The target is the H/ACA RNA-protein complex protein Gar1 from Candidatus Marsarchaeota group 2.

Target sequence: MRKLGKVLHYSKVSKRLIVKSKEADPVRGYVADKTGYIIGKVDEVFGPTGEPYFAIKPYSKIEPTKYLGEEVFLVPYSEQKGETRKGSRKASLRAGRKSSR

Starting nanobody, numbered sequentially along its chain: QVQLVESGGGLVQAGASLRLSCAASGSISTSGSNHMGWYRQAPGKQRELVAAINLDDGKTNYADSVKGRFTISRDRAKNMVYLQMNSLKPEDTAVYYCNFILADDDNLDQSWGQGTQVTVSS

The predicted pose of the binder on its target:
């Protein structure tokens, strides 16, 4: 996990957590707390090149105000930008079993 | 509602190898991205990500401290994820946790295993 910075505030207008970072790369990805618990995704990167701001879209079950002043982290899970799966399907998983196909 | 069970931990000497296994079961939605990872936490320390794999494309990521020594892999047929740990050091002593996430644009489901202890003696 790569340290992103402390959460400065929650914008009620945009519904985003705002993080000032020392990371110069405007990367997207998942954002986690210090335990690895995923709280949201990078939505936008803006401001000065050397110290950009990251706008984090929290997931629906996340209480944003809990994270004010907390360190958050970029998690290096791969993510395909601009790709979304359409529709929803349920699948069953069984540990230690072979799946057919 | 994914359940995770880790196994393969134990006590070994420095320089030894271990292979951790994570068995996944339960129901998932396929409308998002699926990831599994291994985290570890030593007593009095913050939990850290060790390795992660995207279950959709197989792409992997590692912590710098384990690069070249640890390998994450999967068996799609068995819904298993493995962590091969080579050249173990006393600093690798921790409880190792398997993690699963399923995410789409608005929603995320997260599951954690109970942990398996790895102890590396000098």
């Amino acid at each position: 996990m790569r340290k992103l910075g402390k959460v400065l505030h929650y914008s009620k207008v945009s519904k985003r957590l705002i993080v000032k970072s020392k990371e110069a790369d405007p990367v997207r990805g998942y954002v986690a707390d210090k335990t690895g618990y995923i709280i949201g995704k990078v939505d936008e990167v803006f401001g000065p090149t050397g110290e950009p701001y990251f706008a984090i879209k929290p997931y629906s079950k996340i209480e944003p105000t809990k994270y004010l002043g907390e360190e958050v982290f970029l998690v290096p899970y791969s993510e395909q930008k601009g790709e979304t799966r359409k529709g929803s399907r349920k699948a069953s998983l069984r540990a230690g079993r072979k799946s057919s196909r | 509602q994914v359940q995770l069970v880790e196994s393969g931990g134990g006590l070994v000497q420095a320089g030894a190898s271990l292979r951790l296994s994570c068995a996944a079961s339960g129901s998932i939605s396929t409308s998002g991205s699926n990831h599994m990872g291994w985290y570890r936490q030593a007593p009095g320390k913050q939990r850290e990500l060790v390795a992660a794999i995207n279950l959709d494309d197989g792409k992997t990521n590692y912590a710098d401290s384990v690069k070249g020594r640890f390998t994450i892999s999967r068996d799609r047929a068995k819904n298993m994820v493995y962590l091969q740990m080579n050249s173990l050091k006393p600093e690798d002593t921790a409880v190792y946790y398997c993690n699963f996430i399923l995410a789409d644009d608005d929603n995320l489901d997260q599951s954690w295993g109970q942990g398996t202890q790895v102890t590396v003696s000098s």

Every structure and outcome here is a computed prediction, and none has been measured.

Step 1. Binder S33, in CDR1, has no lasting contact with the target. What does S33G do?

Prediction: Binding is expected to stay about the same. The pose shifts, but glycine finds no steady partner either, and the starting design is retained.

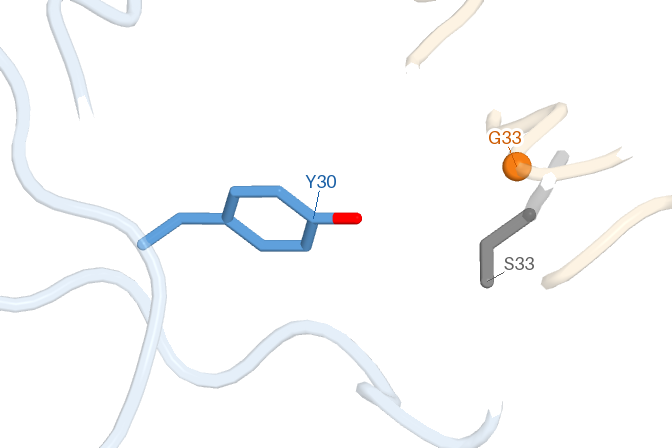
S33G near target Y30, with the old side chain gray, the new one orange and target residues blue. The close-ups each come from a single predicted structure, whose polar contacts are dashed; the text follows the consensus of the predictions, so the two can differ.

Step 2. In CDR1, S27 grazes target A91, S31 rests on target S88 and S33 is free, while CDR3 residue L108 lies against target I38 and Y59. How does S27R+S31R+S33Y+L108Y fare?

Prediction: The set is predicted to weaken binding greatly and is dropped. No reliable pose emerges. Four larger side chains may be hard to accommodate, but none can be blamed individually.

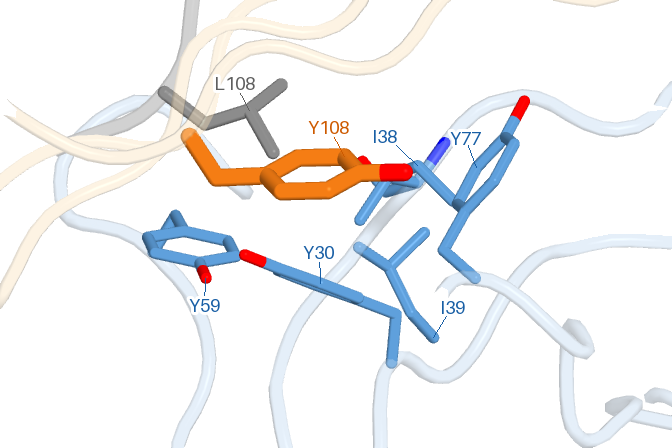
L108Y laid onto the earlier pose, among target Y30, I38, I39, Y59 and Y77.

Step 3. CDR1 residue S29 only brushes target S88 and R89. What follows from S29Y?

Prediction: This replacement is predicted to strengthen binding and is carried forward. The binder repositions, and its framework Y39 meets target M1. The new tyrosine has no steady contact, so its own interactions do not explain the gain.

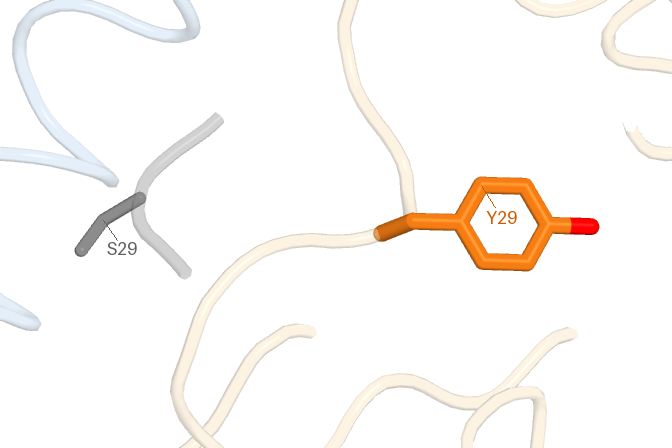
S29Y, with the old binder laid onto the new pose and no target residue close enough to draw.

Step 4. In CDR3, A103 touches target Y30, and L108 sits against target Y30, I38 and Y59. What is the effect of A103D+L108V?

Prediction: Together they are predicted to strengthen binding, and both are kept. In a shifted pose, D103 forms a salt bridge with target K41 and both packs against and hydrogen-bonds to target Y30 and Y59. V108 retains only target Y59. Binder D105 also pairs with target K41, while binder D106 loses its salt bridge to target K57. A carboxylate plausibly suits this patch of lysine and tyrosine hydroxyls, though the credit cannot be divided here.

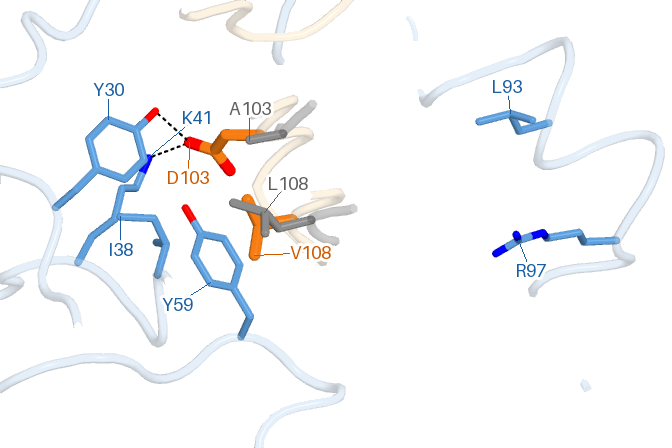
A103D+L108V with target Y30, I38, K41 and Y59.

Step 5. Binder S33 now hydrogen-bonds to target R85, while its CDR1 neighbor N34 has no regular partner. Does S33T+N34I change anything?

Prediction: Computed binding is essentially level, so neither is adopted. The pose moves, T33 merely skims target Q80 and I34 stays unengaged. The bond to target R85 appears dispensable.

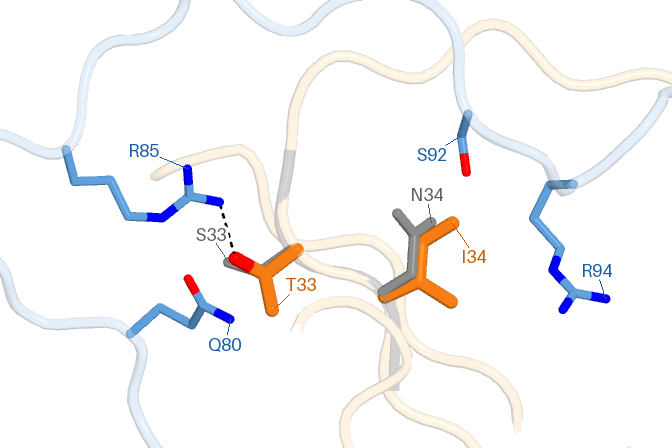
S33T+N34I near target Q80 and R85, with the old binder laid onto the new pose.

Step 6. Binder S31 is now free, and S33 bonds to target R85. Binder D103 engages target Y30, K41 and Y59, and D106 bonds through its backbone to target S60. What about S31A+S33D+D103Q+D106S?

Prediction: The combination is predicted to weaken binding sharply and is discarded. The binder cannot be placed with confidence. Losing the charge at position 103 is a plausible cause, but the other replacements may contribute.

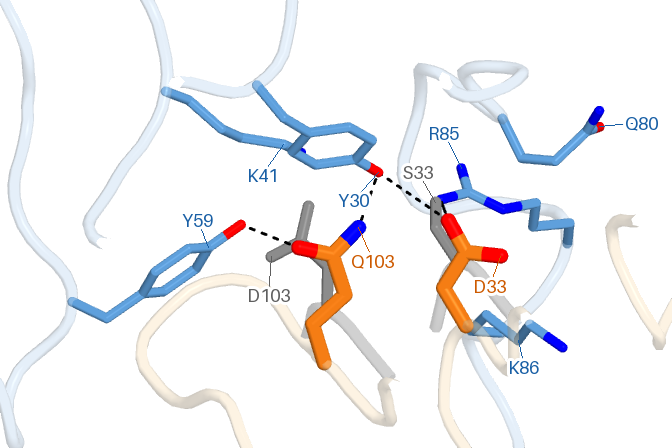
D103Q and S33D with target Y30, K41, Y59, Q80 and R85.

Step 7. In CDR3, N99 hydrogen-bonds to target Y77, and D105 forms a salt bridge with target K41. Where does N99I+D105G lead?

Prediction: Binding is predicted to weaken, and the pair is set aside. In an altered pose, I99 touches target Y77 without a hydrogen bond, and G105 hardly reaches target Y59. Either lost polar interaction could be responsible, and new CDR1 backbone bonds to target A91 and L93 apparently do not compensate.

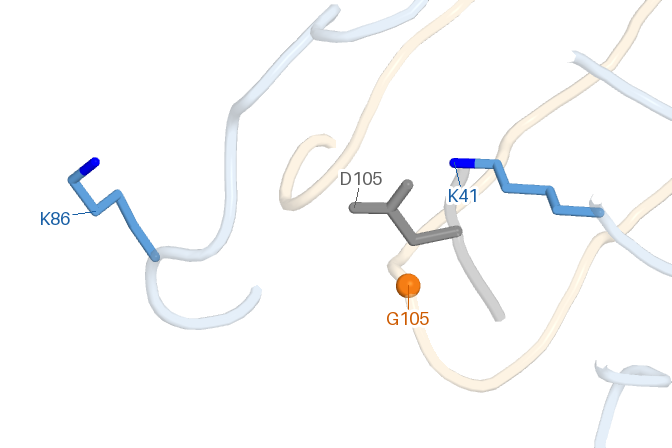
D105G with target K41 and K86.

Step 8. The backbone of CDR1 residue G32 bonds to target R85, and binder D103 sits among target Y30, K41 and Y59. What does G32E+D103L bring?

Prediction: These replacements are predicted to weaken binding and are not kept. The pose changes, with E32 against target Q80 and L103 against target Y30 alone. Leucine's side chain can form neither hydrogen bonds nor a salt bridge, which may explain the loss, although G32E could share in it.

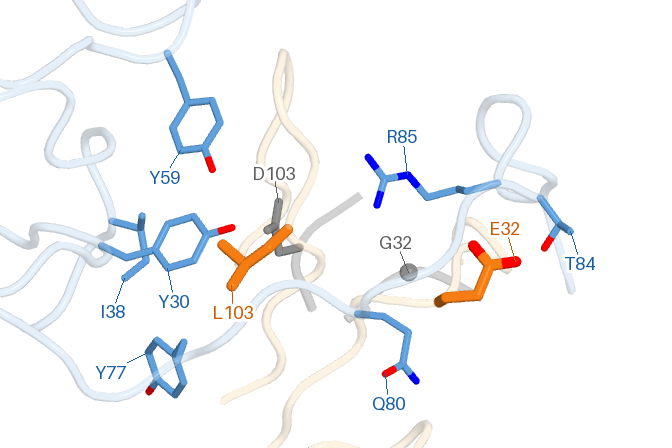
G32E+D103L with target Y30, Y59, Q80 and R85.

Step 9. CDR2 residue N61 lies against target P76 and bonds to its backbone, while binder D106 makes backbone bonds with target S60. How does N61D+D106S compare?

Prediction: It is predicted to weaken binding, so the best design so far stands. S106 preserves the backbone bonds, but D61 scarcely meets target P76. Aspartate lacks the amide that can donate a hydrogen bond to a backbone carbonyl, making N61D the likelier, though unproven, cause.

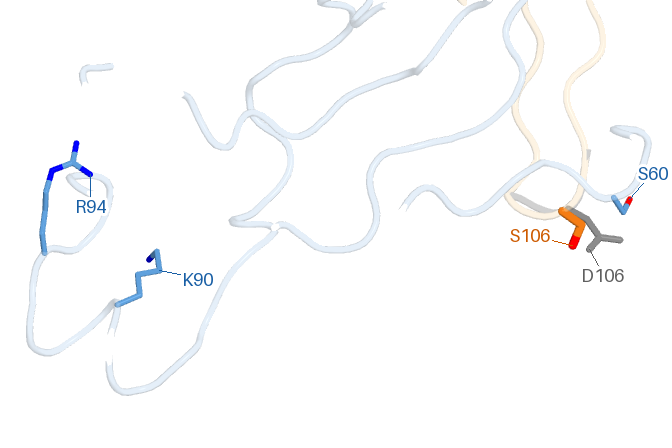
D106S with target S60, K90 and R94.

Step 10. Binder D103 still contacts target Y30, K41 and Y59. What happens with D103G alone?

Prediction: Glycine is predicted to weaken binding severely, and aspartate stays. No dependable pose remains. Glycine presumably gives up both the polar network and the packing against target Y30 that even alanine and leucine supply, and it may loosen CDR3.

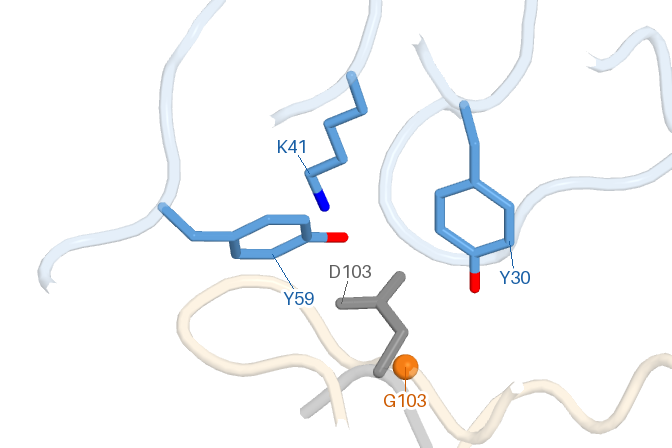
D103G with target Y30, K41 and Y59.

Step 11. Binder S31 is unengaged, while S33, N99 and the D106 backbone hydrogen-bond to target R85, Y77 and S60, respectively. What comes of S31D+S33I+N99K+D106G?

Prediction: Binding is predicted to weaken greatly, and all four are dropped. Without a trustworthy pose, contacts cannot explain the result. Lysine might fit poorly beside target Y77, or glycine might make CDR3 too flexible.

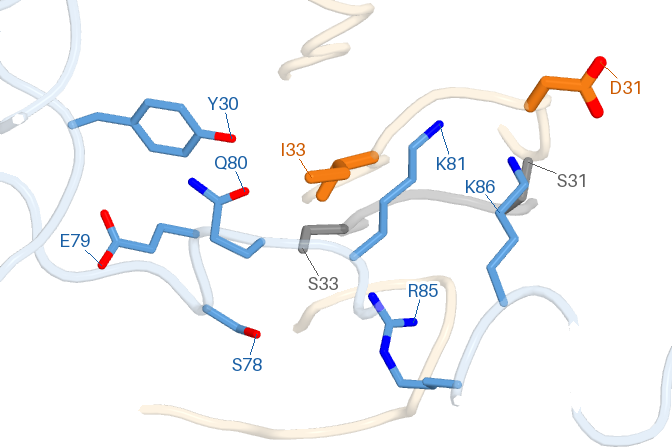
S31D and S33I near target Y30, S78, Q80 and R85.

Step 12. Binder S33 bonds to target R85, CDR2 residues D57 and K59 graze target S78, and CDR3 residue L102 has no stable contact. How does S33T+D57S+K59S+L102N turn out?

Prediction: The set is predicted to strengthen binding and becomes the best design so far. S57 packs against and hydrogen-bonds to target Q80. T33 and S59 lightly touch target Y30 and S78, respectively, and N102 stays free. Small neutral side chains may suit this part of CDR2, but no single replacement is isolated.

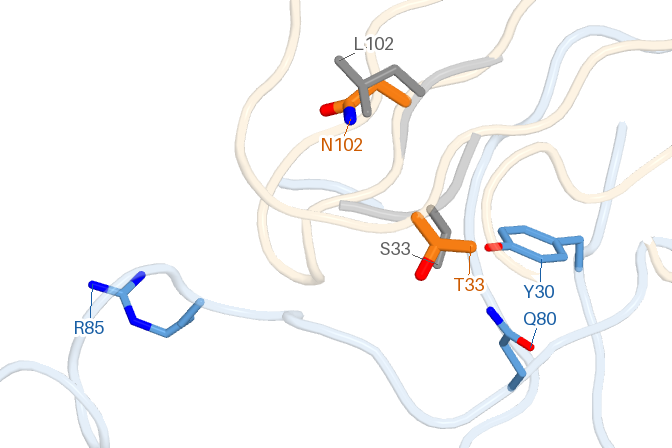
S33T and L102N with target Y30, Q80 and R85.

Step 13. In CDR2, N54 bonds to the backbone of target S78, and S57 engages target Q80. What does N54G+S57N do?

Prediction: The pair is predicted to weaken binding and is left behind. G54 bonds to target S78 through its own backbone, while N57 loses target Q80 and only brushes E79. Binder H35 also loses its hydrogen bond to target Y30. Either replacement could be disturbing the local polar fit.

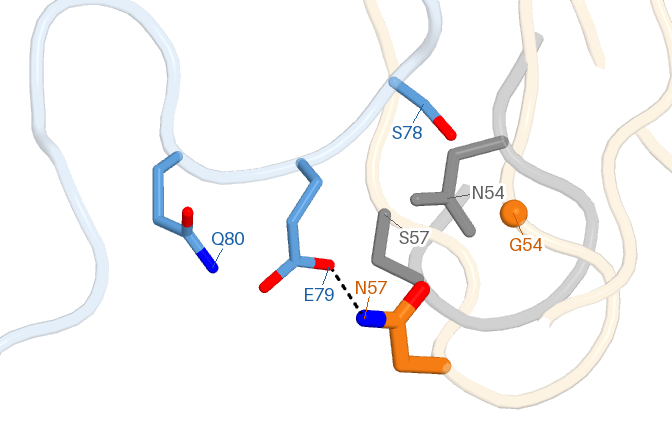
N54G+S57N beside target S78, E79 and Q80.

Step 14. Binder N34 has no steady partner, and CDR3 residue I101 rests against target I38 and Y77. What results from N34I+I101V?

Prediction: Binding is predicted to strengthen, and both are carried forward. V101 keeps only target I38, and I34 remains unengaged. Binder L49 regains target Y77, although binder D105 loses its salt bridge. The smaller valine may let neighboring residues settle, but the contacts give no clear explanation, and an indirect effect of N34I remains possible.

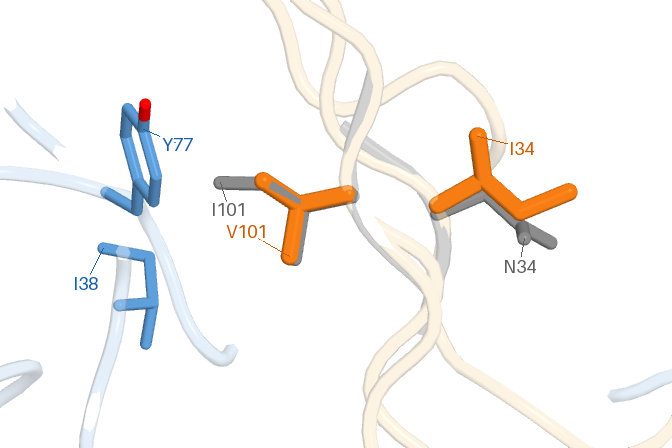
N34I+I101V with target I38 and Y77, the old binder laid onto the new pose.

Step 15. CDR1 residue I28 pairs backbone to backbone with target A91 and leans on target L93, while CDR3 residue N107 hydrogen-bonds to target S60. How does I28T+N107D fare?

Prediction: No appreciable change in binding is expected, and the pair is not adopted. Both new residues keep their predecessors' contacts, which probably explains the tolerance.

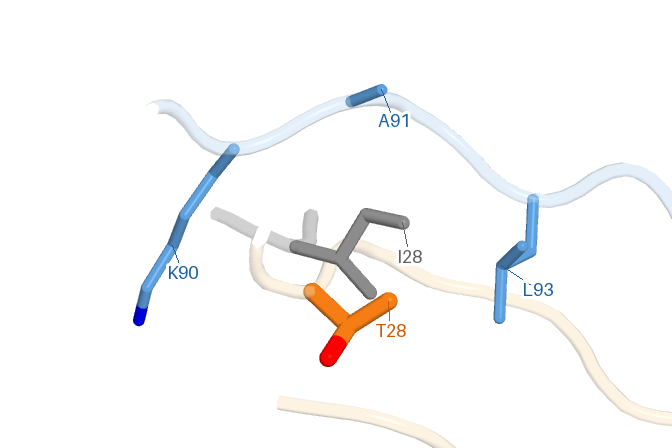
I28T with target K90, A91 and L93.

Step 16. CDR1 residue G26 shares a backbone bond with target L93, and binder N54 bonds to the backbone of target S78 and Q80. What follows from G26L+N54R?

Prediction: Modelled binding holds roughly steady, leaving the best design so far in place. The pose shifts, L26 disengages and R54 simply rests on target S78. The contacts do not reveal why the lost hydrogen bonds cost so little.

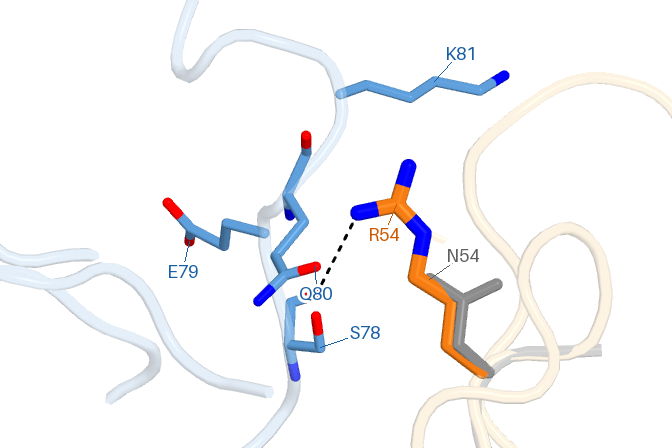
N54R near target S78, E79, Q80 and K81, with the old binder laid onto the new pose.

Step 17. Binder I28 still meets target A91 and L93. What does I28T do by itself?

Prediction: It is predicted to leave binding about the same, so isoleucine stays. Threonine preserves the backbone bond and the packing, probably because it has a similar branched shape.

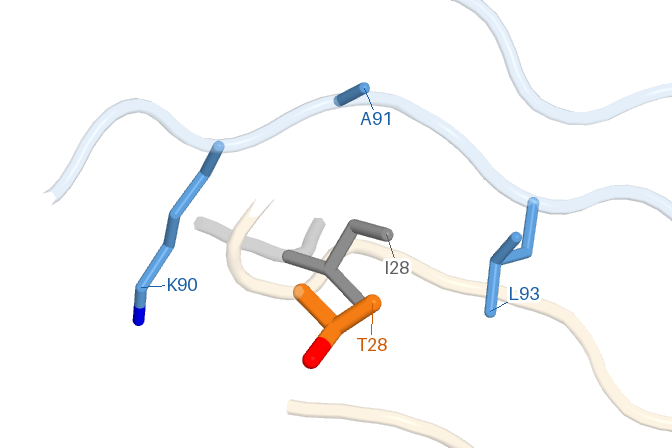
I28T beside target K90, A91 and L93.

Step 18. Binder I28 contacts target A91 and L93, and binder N54 bonds to the backbone of target S78 and Q80. What is the effect of I28D+N54Y?

Prediction: The pair is predicted to weaken binding drastically and is rejected. In a shifted pose, D28 has no lasting contact and Y54 lies against target Y77 and K81. Binder T30 loses its packing against target R89, and binder H35 parts from target S78. A charge beside target L93 may be unfavorable, or the ring may displace the binder, and these effects cannot be separated.

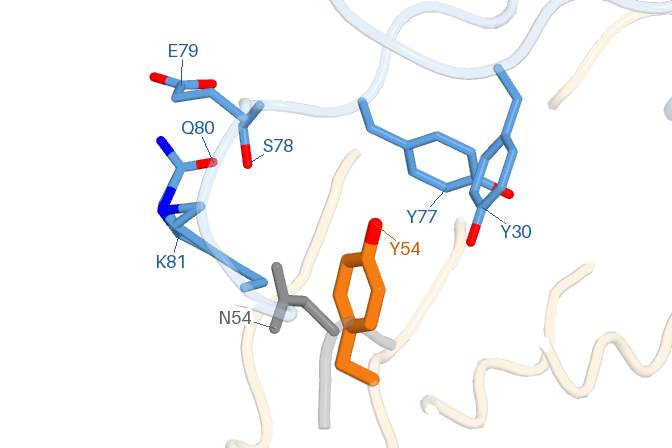
N54Y among target Y30, Y77, S78, Q80 and K81.

The best design overall comes from step 14 and is predicted to bind far more strongly than the starting nanobody. It carries S29Y+S33T+N34I+D57S+K59S+I101V+L102N+A103D+L108V, and its modelled interface is moderately confident.

Final sequence: QVQLVESGGGLVQAGASLRLSCAASGSIYTSGTIHMGWYRQAPGKQRELVAAINLDSGSTNYADSVKGRFTISRDRAKNMVYLQMNSLKPEDTAVYYCNFVNDDDDNVDQSWGQGTQVTVSS

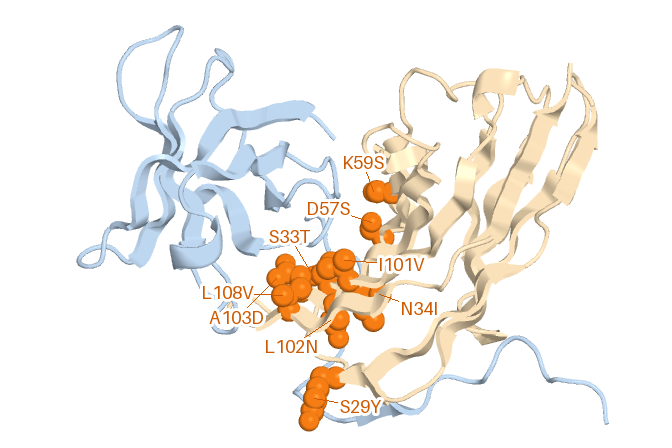
The final complex, with the target pale blue, the binder pale orange and side chains that differ from the start as orange spheres.

The predictions most clearly favor aspartate at binder position 103, facing target Y30, K41 and Y59. Nearby, they favor designs with compact valines at 101 and 108, against target I38 and Y59, though each arrives alongside another replacement. Binder D106 and N107 hold target S60, and binder Q110 and W112 cover target G36 to I38.

Target Y77 is surrounded by binder H35, Y39, L49, A52 and N99. Along this stretch, the favored designs keep neutral hydrogen-bonding amides at binder 54, 61 and 99, with serines at 57 and 59. In CDR1, G26, I28 and T30 pair with the backbone of target L93, A91 and R89. Isoleucine or threonine serves at 28, and tyrosine is favored at 29, where it ends up against target K90.

Above all, the predictions argue against glycine at binder 103. With less certainty, because the evidence comes from combined replacements, they also disfavor other uncharged residues there, aspartate at 28 or 61, glycine or tyrosine at 54, and isoleucine or lysine at 99.